# Shaping a minibinder for a Eubacteriales nucleotidyltransferase domain protein

A histidine sits in the middle of this binding site, on a helix that mixes greasy isoleucines with charged side chains. Nearby lies a loop of aromatic and charged residues. The target is a nucleotidyltransferase domain-containing protein from Eubacteriales, and the binder is a helical miniprotein of 81 residues.

Target sequence: MIEEIRKNHRLMEREKKQIIEQRKQKAIKAANDIAAMLKEKYCVSRVVLFGSLVDGKFDDYSDIDLYVEELEEDYFAALHEAQMIAGEIEVSIACSTDVVDSMRLNIEEKGVQL

Starting binder: MRERLLSLYREWVELVEEAGHLSYDANEVQTELVEAILDIVRDGDKELSDIAIDILRVHKAVEPQATYVDDLIAAAKAVAS

The two are predicted to dock like this:
């Protein structure tokens, strides 16, 4: 019957929304763990979460976008370690010298300081 | 209904390609698309049910584990025949 099919459709869509939300929560947890690691091991002074995780819709292709201050010559080591923490979710780290004006405005207006 | 159905389908395909089928936007459009198809089949619209079969085959290819889609294809075929 059509109404049973509709019920099954809605159950599957609800399950998919839960999967999307769980992946988002895993990404937020990873971002916090990465921020703690960067501050402790790399002496980073400030970490700000931005991008789709805070101001858009986190999707299958979304990264964890982090803005960091006072991370210099250790960038690739820090990124590697951050990526190990995040697992399957890709990490992007922007340093203060790499941020263009539009990105800086987004970070300051909508970013979440970790 | 016909133009709305095709518009939802096109938007859904674009969102799946751009953001993946497990994205919020693709999921919201897919929900509207499937609800519209359910209403079409419930109402016995033969022409639109025939169009819906083609759309649902694409949907099944994107989500092979969606067994409700197989049931909906069968229901749409019964209406369209």
């Amino acid at each position: 019957m059509i109404e049973e099919i509709r019920k099954n459709h809605r159950l599957m869509e609800r399950e998919k929304k839960q999967i999307i939300e769980q992946r988002k929560q895993k990404a937020i947890k990873a971002a916090n763990d990465i921020a703690a690691m960067l501050k402790e091991k790399y002496c980073v002074s400030r970490v700000v979460l931005f991008g789709s995780l805070v101001d858009g819709k986190f999707d299958d292709y979304s990264d964890i976008d982090l803005y960091v201050e006072e991370l210099e010559e250790d960038y690739f080591a820090a990124l590697h370690e951050a990526q190990m923490i995040a697992g399957e979710i890709e990490v992007s780290i922007a340093c203060s010298t790499d941020v263009v004006d539009s990105m800086r405005l987004n970070i300051e207006e909508k970013g979440v300081q970790l | 209904m016909r133009e709305r159905l095709l518009s939802l389908y096109r938007e859904w395909v674009e969102l799946v390609e751009e953001a993946g089928h497990l994205s919020y936007d693709a999921n919201e459009v897919q929900t509207e698309l499937v609800e519209a198809i359910l209403d079409i089949v419930r109402d016995g619209d033969k022409e639109l049910s025939d169009i819906a079969i083609d759309i649902l085959r694409v949907h099944k290819a994107v989500e092979p584990q969606a067994t409700y889609v197989d049931d909906l294809i069968a229901a749409a075929k019964a209406v369209a025949s």

The structures here are predictions, and every change in binding is a computational model's judgment of them, not a measurement. Each variant is made from the working design, meaning the best so far, and is compared with it.

## 1. L38Q and D39E

Q: On binder helix 2, L38 nestles among target I2, I5, R6 and H9, while D39 forms a salt bridge with target R6. What do L38Q and D39E do together?

A: They bring a large predicted loss, and the binder can no longer be placed reliably. A polar amide probably suits the isoleucines poorly, though the longer acid may also contribute.

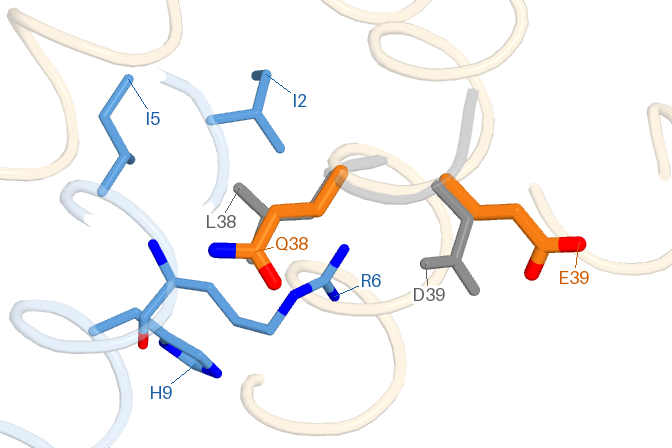
L38Q and D39E overlaid on the earlier pose, with old side chains gray, new ones orange and target I2, I5, R6 and H9 blue. Each close-up shows one of several predicted models, with close polar atoms joined by dashes; the text follows the consensus of the predictions, so the two can differ.

## 2. R42A

Q: Binder R42 rests against target I2, close to the like charge of target R6. What follows from R42A?

A: Predicted binding is essentially unchanged, so the starting design stays. Alanine still meets I2, suggesting that a short side chain suffices here. Elsewhere, binder Y68 loses its hydrogen bond to target H9.

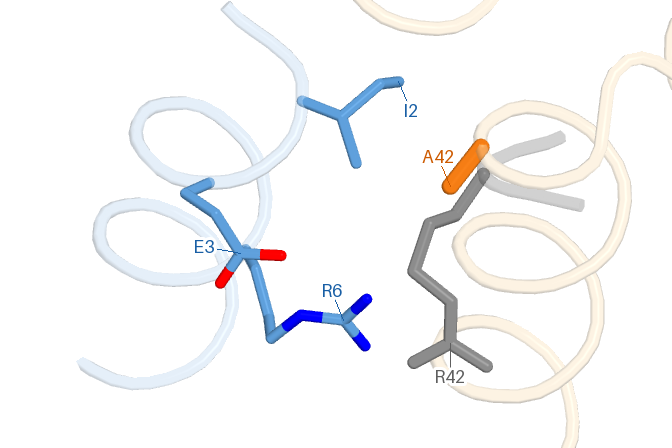
R42A beside target I2, E3 and R6.

## 3. R42A and D50A

Q: What if R42A, next to target I2, comes with D50A, at a helix 3 position with no steady target contact?

A: The pair is predicted to improve binding, and both substitutions enter the working design. A42 keeps the I2 contact, and target H9 now hydrogen-bonds to binder E35 instead of Y68. Since R42A alone is neutral, D50A seems to matter, alone or in combination. A50 makes no steady contact either, so the reason is unclear.

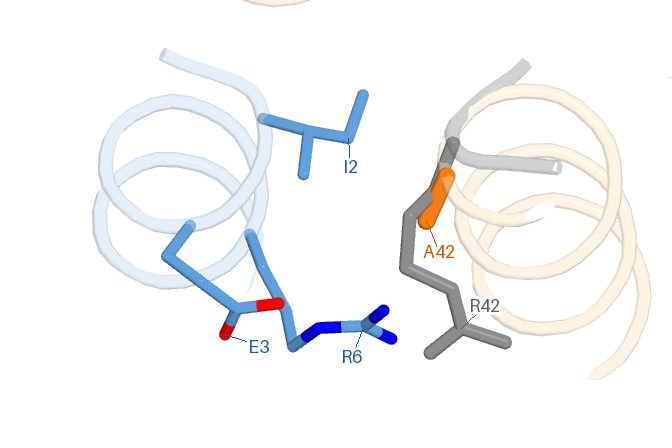
R42A in this variant, with target I2, E3 and R6.

## 4. H21F and S23H

Q: In a binder loop, H21 grazes target Y61 and S23 lies against it. How do H21F and S23H fare?

A: They are expected to hurt and are dropped. F21 meets target K16, and H23 meets target D59. Leaving Y61 may be the cost, but neither substitution can be singled out.

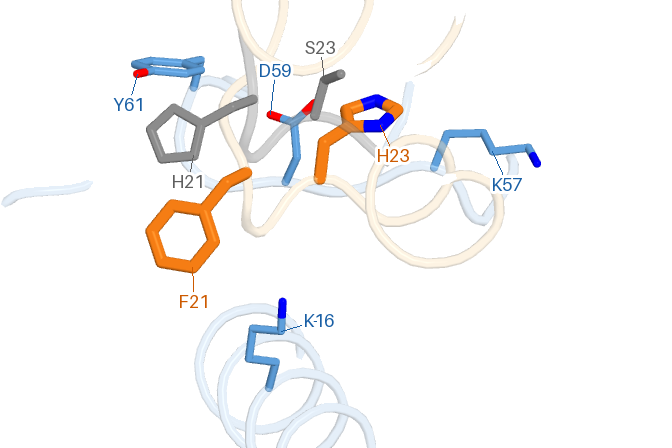
H21F and S23H with target K16, K57, D59 and Y61.

## 5. L22Y

Q: Binder L22 touches target D60 and Y61, with a backbone hydrogen bond to the latter. What does L22Y do?

A: It is predicted to impair binding. Tyrosine reaches target I19 and the backbone bond moves to D60, while binder T31 gains a hydrogen bond to target E13. The larger ring probably cannot sit where leucine does.

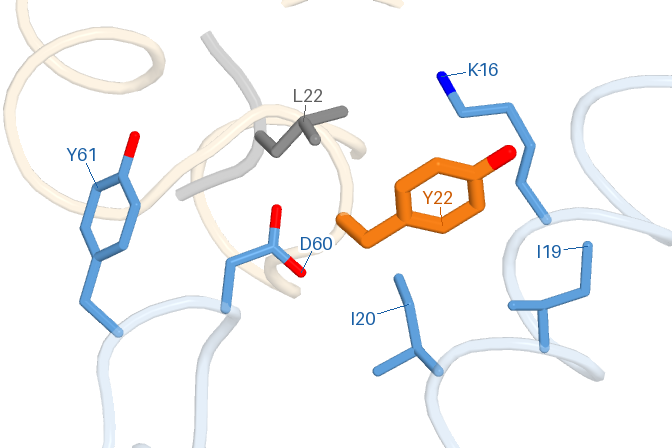
L22Y with target K16, I19, I20, D60 and Y61.

## 6. L38F and A75V

Q: Binder L38 contacts target I2, I5 and R6, and A75 on helix 4 just brushes both isoleucines. What comes of enlarging them through L38F and A75V?

A: The pair is predicted to be tolerated, without benefit, and is not kept. F38 holds leucine's contacts and adds target H9, while V75 stays marginal. Binder Y68 replaces E35 as a hydrogen-bond partner of H9, and binder L72 leaves I5. The patch seems to accept more hydrophobic bulk by trading contacts.

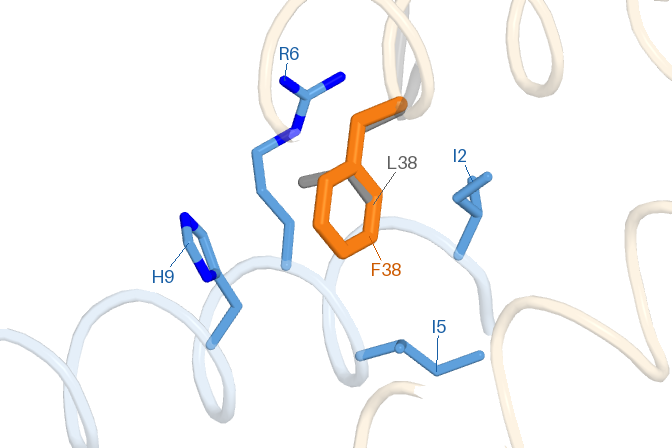
L38F with target I2, I5, R6 and H9.

## 7. L72K

Q: L72, on binder helix 4, leans on target I5. What is the effect of L72K?

A: It is predicted to be severely damaging, and no dependable bound arrangement emerges. Lysine likely brings a charge into a greasy area, where giving up its surrounding water is costly.

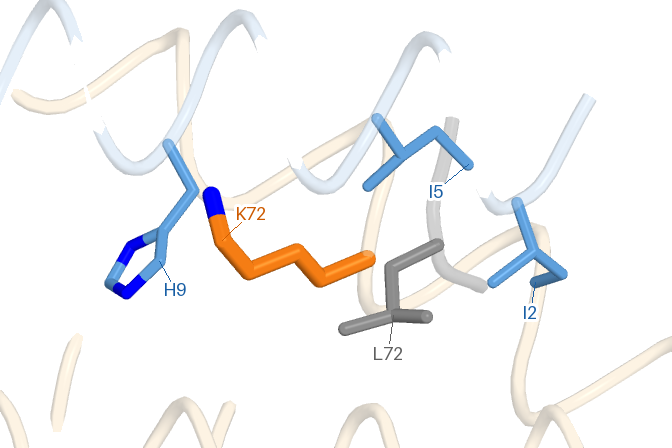
L72K with target I2, I5 and H9.

## 8. T31V

Q: T31, on binder helix 2, only skims target H9 and E13. What happens when T31V swaps its hydroxyl for a methyl?

A: The result is a predicted gain, and V31 joins the working design. Valine settles against both residues. Binder Q30 gains a hydrogen bond to H9 as E35 loses its contacts there. A nonpolar group of similar size probably fits better against the histidine ring and the glutamate's carbon chain.

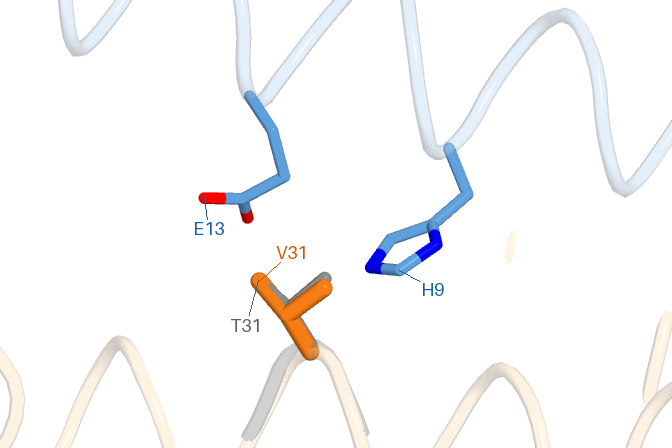
T31V with target H9 and E13.

## 9. A42R and A78E

Q: Binder A42 touches target I2, whereas A78 has no lasting target contact. How do A42R and A78E fare?

A: They are expected to hurt greatly. Neither new residue engages the target, binder L22 loses its backbone bond to target Y61, and V31 leaves target H9. Arginine and alanine at 42 perform alike in variant 2, which casts suspicion on A78E or the combination, though no direct contact explains it.

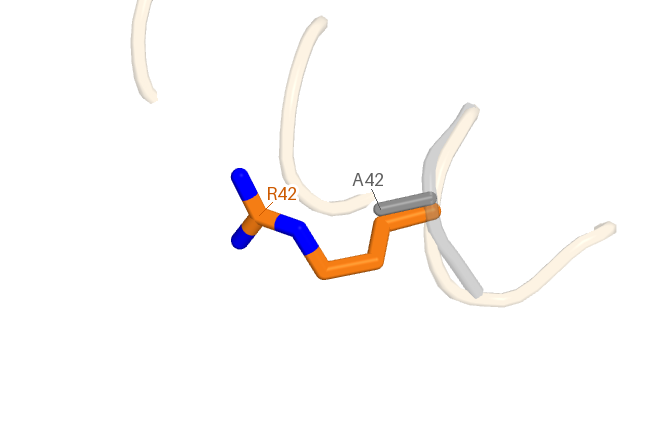
A42R with the old binder overlaid on the new pose, and no target residue near enough to draw.

## 10. D39G and L72R

Q: Binder D39 pairs with target R6, and L72 covers target I5. What do D39G and L72R bring?

A: A large loss is predicted, with no trustworthy placement of the binder. Arginine at 72 may repeat lysine's problem, while glycine removes an acid and tends to weaken helices. Either could be responsible.

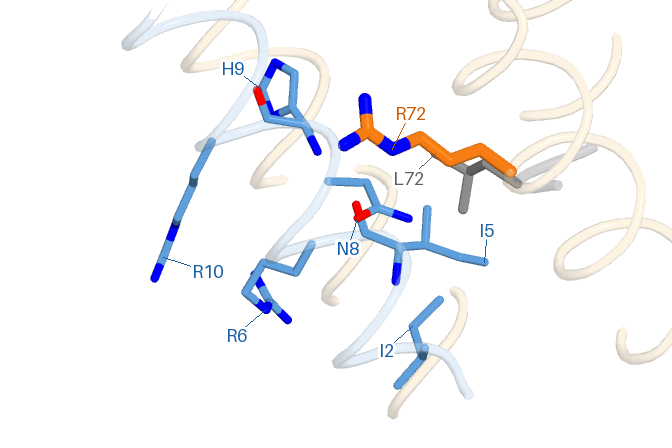
L72R overlaid on the earlier pose, with target I2, I5, R6, N8, H9 and R10.

## 11. Y24D

Q: Binder Y24 lies across target K57 and D59, with a backbone hydrogen bond to D59. What does Y24D change?

A: It is predicted to impair binding sharply. D24 has no steady partner, and binder L22 and S23 leave target Y61, although A19 and H21 find contacts around target D59 and D60. Aspartate lacks the ring's broad surface and may be repelled by those acids.

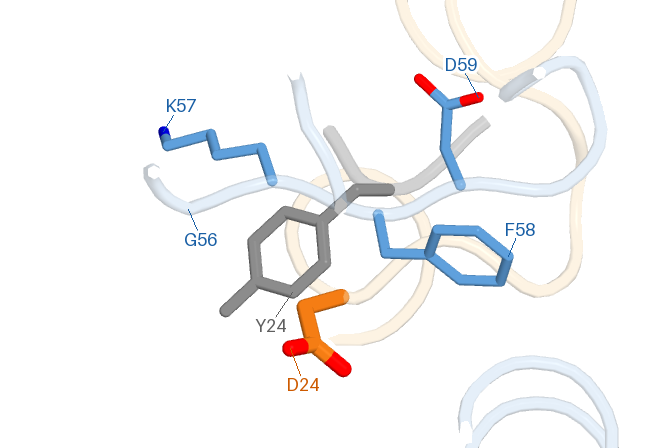
Y24D with target G56, K57, F58 and D59.

## 12. Q30Y and E63D

Q: Binder Q30 hydrogen-bonds to target H9 and E13. Binder E63, in a loop near target E13, touches M12 and forms a salt bridge with K16. What about Q30Y with E63D?

A: This variant gives a predicted loss. Y30 only grazes the target, D63 makes no steady contact, and binder V31 leaves H9, though Y68 gains a bond there. Both the missing amide and the acid's shorter reach are plausible causes.

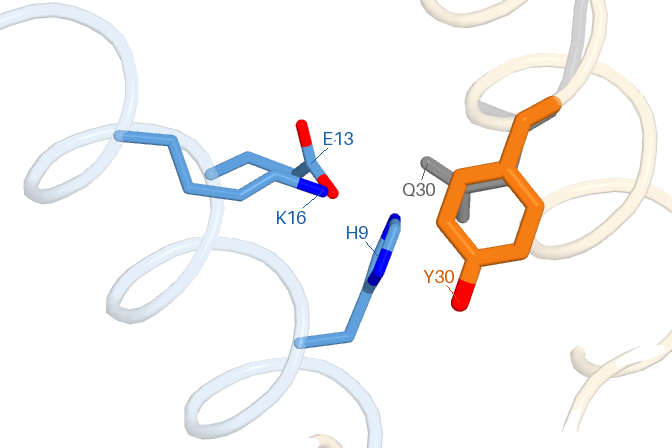
Q30Y with target H9, E13 and K16.

## 13. E35V and E63K

Q: Binder E35 forms salt bridges with target R6 and R10, as E63 does with target K16. What follows from E35V and E63K?

A: Together they are predicted to be highly damaging. V35 hardly reaches target R6 and H9, K63 faces the like charge of K16, and binder N27 and Q30 lose hydrogen bonds. Removing acids opposite basic residues is the likely cause, with each one's share unknown.

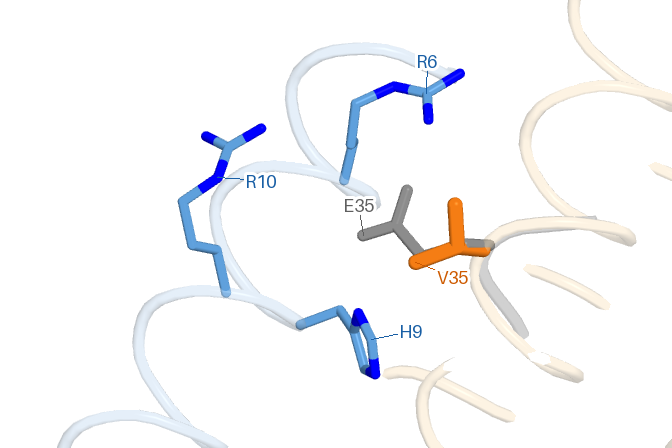
E35V with target R6, H9 and R10.

## 14. E63Q and A75K

Q: Binder E63 engages target M12 and K16, and A75 sits at the edge of target I2 and I5. How do E63Q and A75K fare?

A: The predicted loss is large. Q63 only brushes its former partners, and K75 meets target M1. Binder Y68 gains contact with I5, while V31 leaves target H9. The lost salt bridge may be to blame, as may a new charge beside the isoleucines.

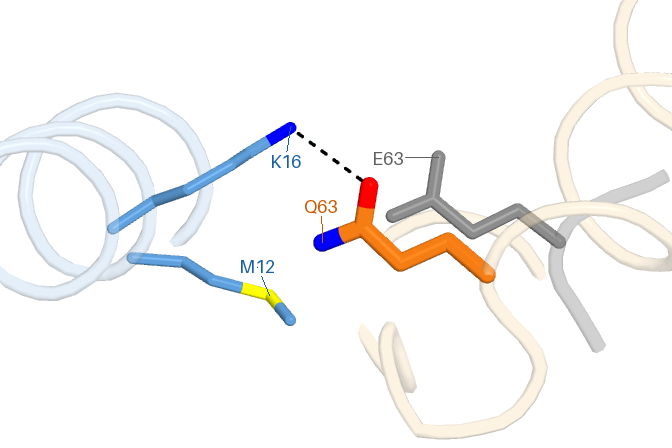
E63Q with target M12 and K16.

## 15. Y24R and D71S

Q: Binder Y24 rests on target K57 and D59, and D71 touches target I5. What do Y24R and D71S do?

A: They are expected to hurt. S71 still touches I5, and R24 hydrogen-bonds to the backbone of target G56 and F58. Binder L22, however, loses target D60 and Y61. That rearrangement suggests a cost at position 24, though the pair leaves this unproven.

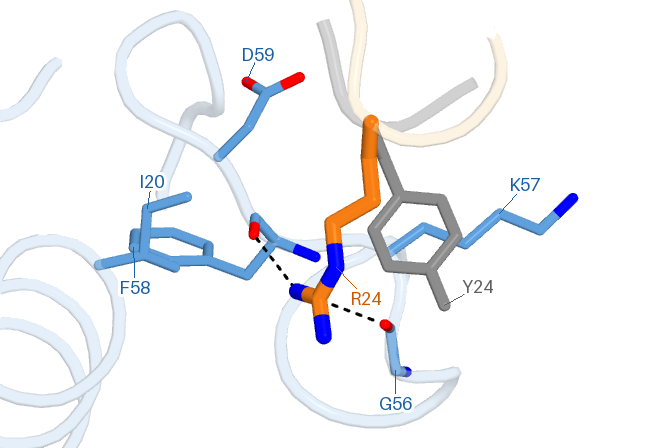
Y24R with target I20, G56, K57, F58 and D59.

## 16. Y24Q

Q: What if the same tyrosine, against target K57 and D59, becomes an uncharged amide through Y24Q?

A: Binding is predicted to be impaired. Q24 touches target I20 and D59 and bonds to the F58 backbone, but binder L22 again loses D60 and Y61. Acidic, basic and neutral replacements all coincide with L22 leaving Y61, so the ring probably helps position this stretch.

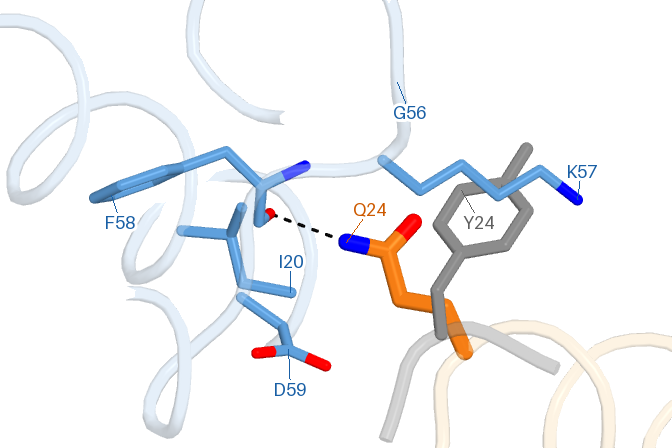
Y24Q with target I20, G56, K57, F58 and D59.

## 17. D39Q

Q: Binder D39 makes a salt bridge with target R6, which binder E35 also engages. What is the effect of D39Q?

A: It is expected to hurt badly. Q39 holds no steady contact, and the distant binder L22 shifts from target Y61 toward K16. The charge pair appears to help anchor helix 2 in a way that a neutral amide cannot.

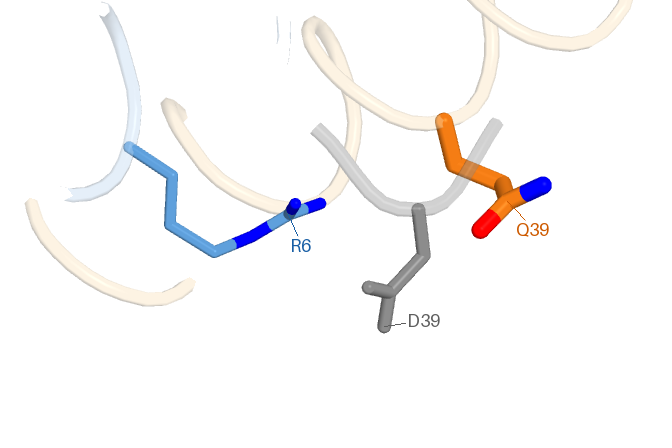
D39Q with target R6.

## 18. L38Q

Q: Binder L38 sits against target I2, I5 and R6. What does L38Q do with D39 left in place?

A: A large predicted loss follows, again without a reliable bound pose. L38Q could therefore account for variant 1 by itself, leaving the effect of D39E unknown. Given the tolerated phenylalanine variant, hydrophobicity seems to matter more here than exact shape.

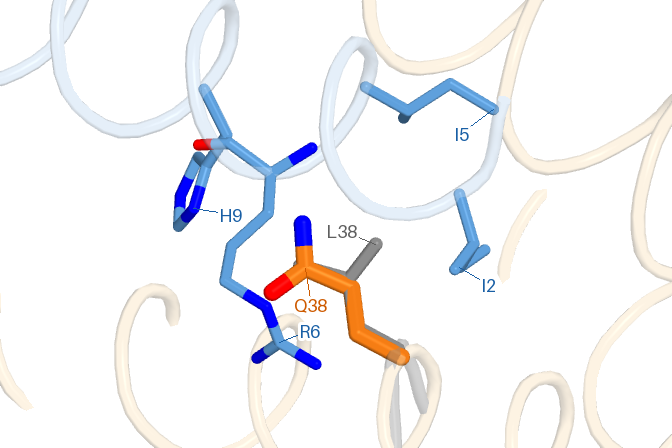
L38Q overlaid on the earlier pose, with target I2, I5, R6 and H9.

## 19. S7G and A42E

Q: S7, on binder helix 1, has no steady target contact, and A42 touches target I2. What comes of S7G and A42E?

A: They are predicted to be tolerated, with no clear change, and the working design stands. E42 keeps I2 and adds a salt bridge to target R6, while G7 stays out of contact. R6 already has acidic partners, so another may add little, or the glycine may offset a benefit.

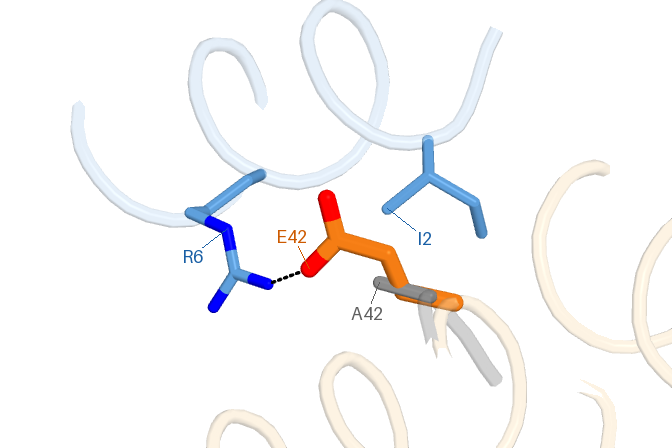
A42E with target I2 and R6.

## The resulting design

The best design overall carries T31V, R42A and D50A. It shows a large predicted gain over the start, and its interface is modelled with confidence.

Final binder: MRERLLSLYREWVELVEEAGHLSYDANEVQVELVEAILDIVADGDKELSAIAIDILRVHKAVEPQATYVDDLIAAAKAVAS

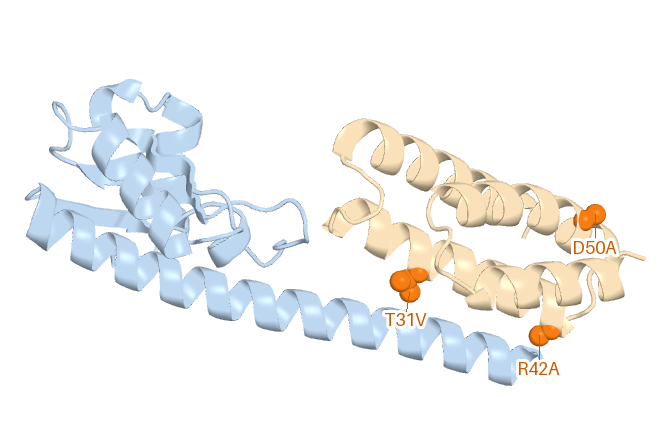
The final complex, with the target pale blue, the binder pale orange and the T31V, R42A and D50A side chains as orange spheres.

## What this target wants from a binder

The predictions favor hydrophobic side chains at binder positions 38 and 72, over target I2 and I5, and valine rather than threonine at 31, against target H9 and E13. Position 42 is more permissive. Alanine at 50 belongs to a favorable pair, for reasons the interface does not reveal.

Around that core, they favor acids facing the target's basic residues. The clearest case is binder D39 with target R6. Binder E35, facing R6 and R10, and E63, facing K16, are supported only by paired substitutions, as is the hydrogen-bonding Q30. At the target's loop, the preferred binder residues are tyrosine at 24, across K57 and D59, and leucine at 22, against D60 and Y61.

The predictions argue against a polar residue at 38, a positive charge at 72, removing the acid at 39, and trading the ring at 24 for a polar side chain. They also advise caution with larger rings at 21 to 23, where new contacts come at the expense of existing ones.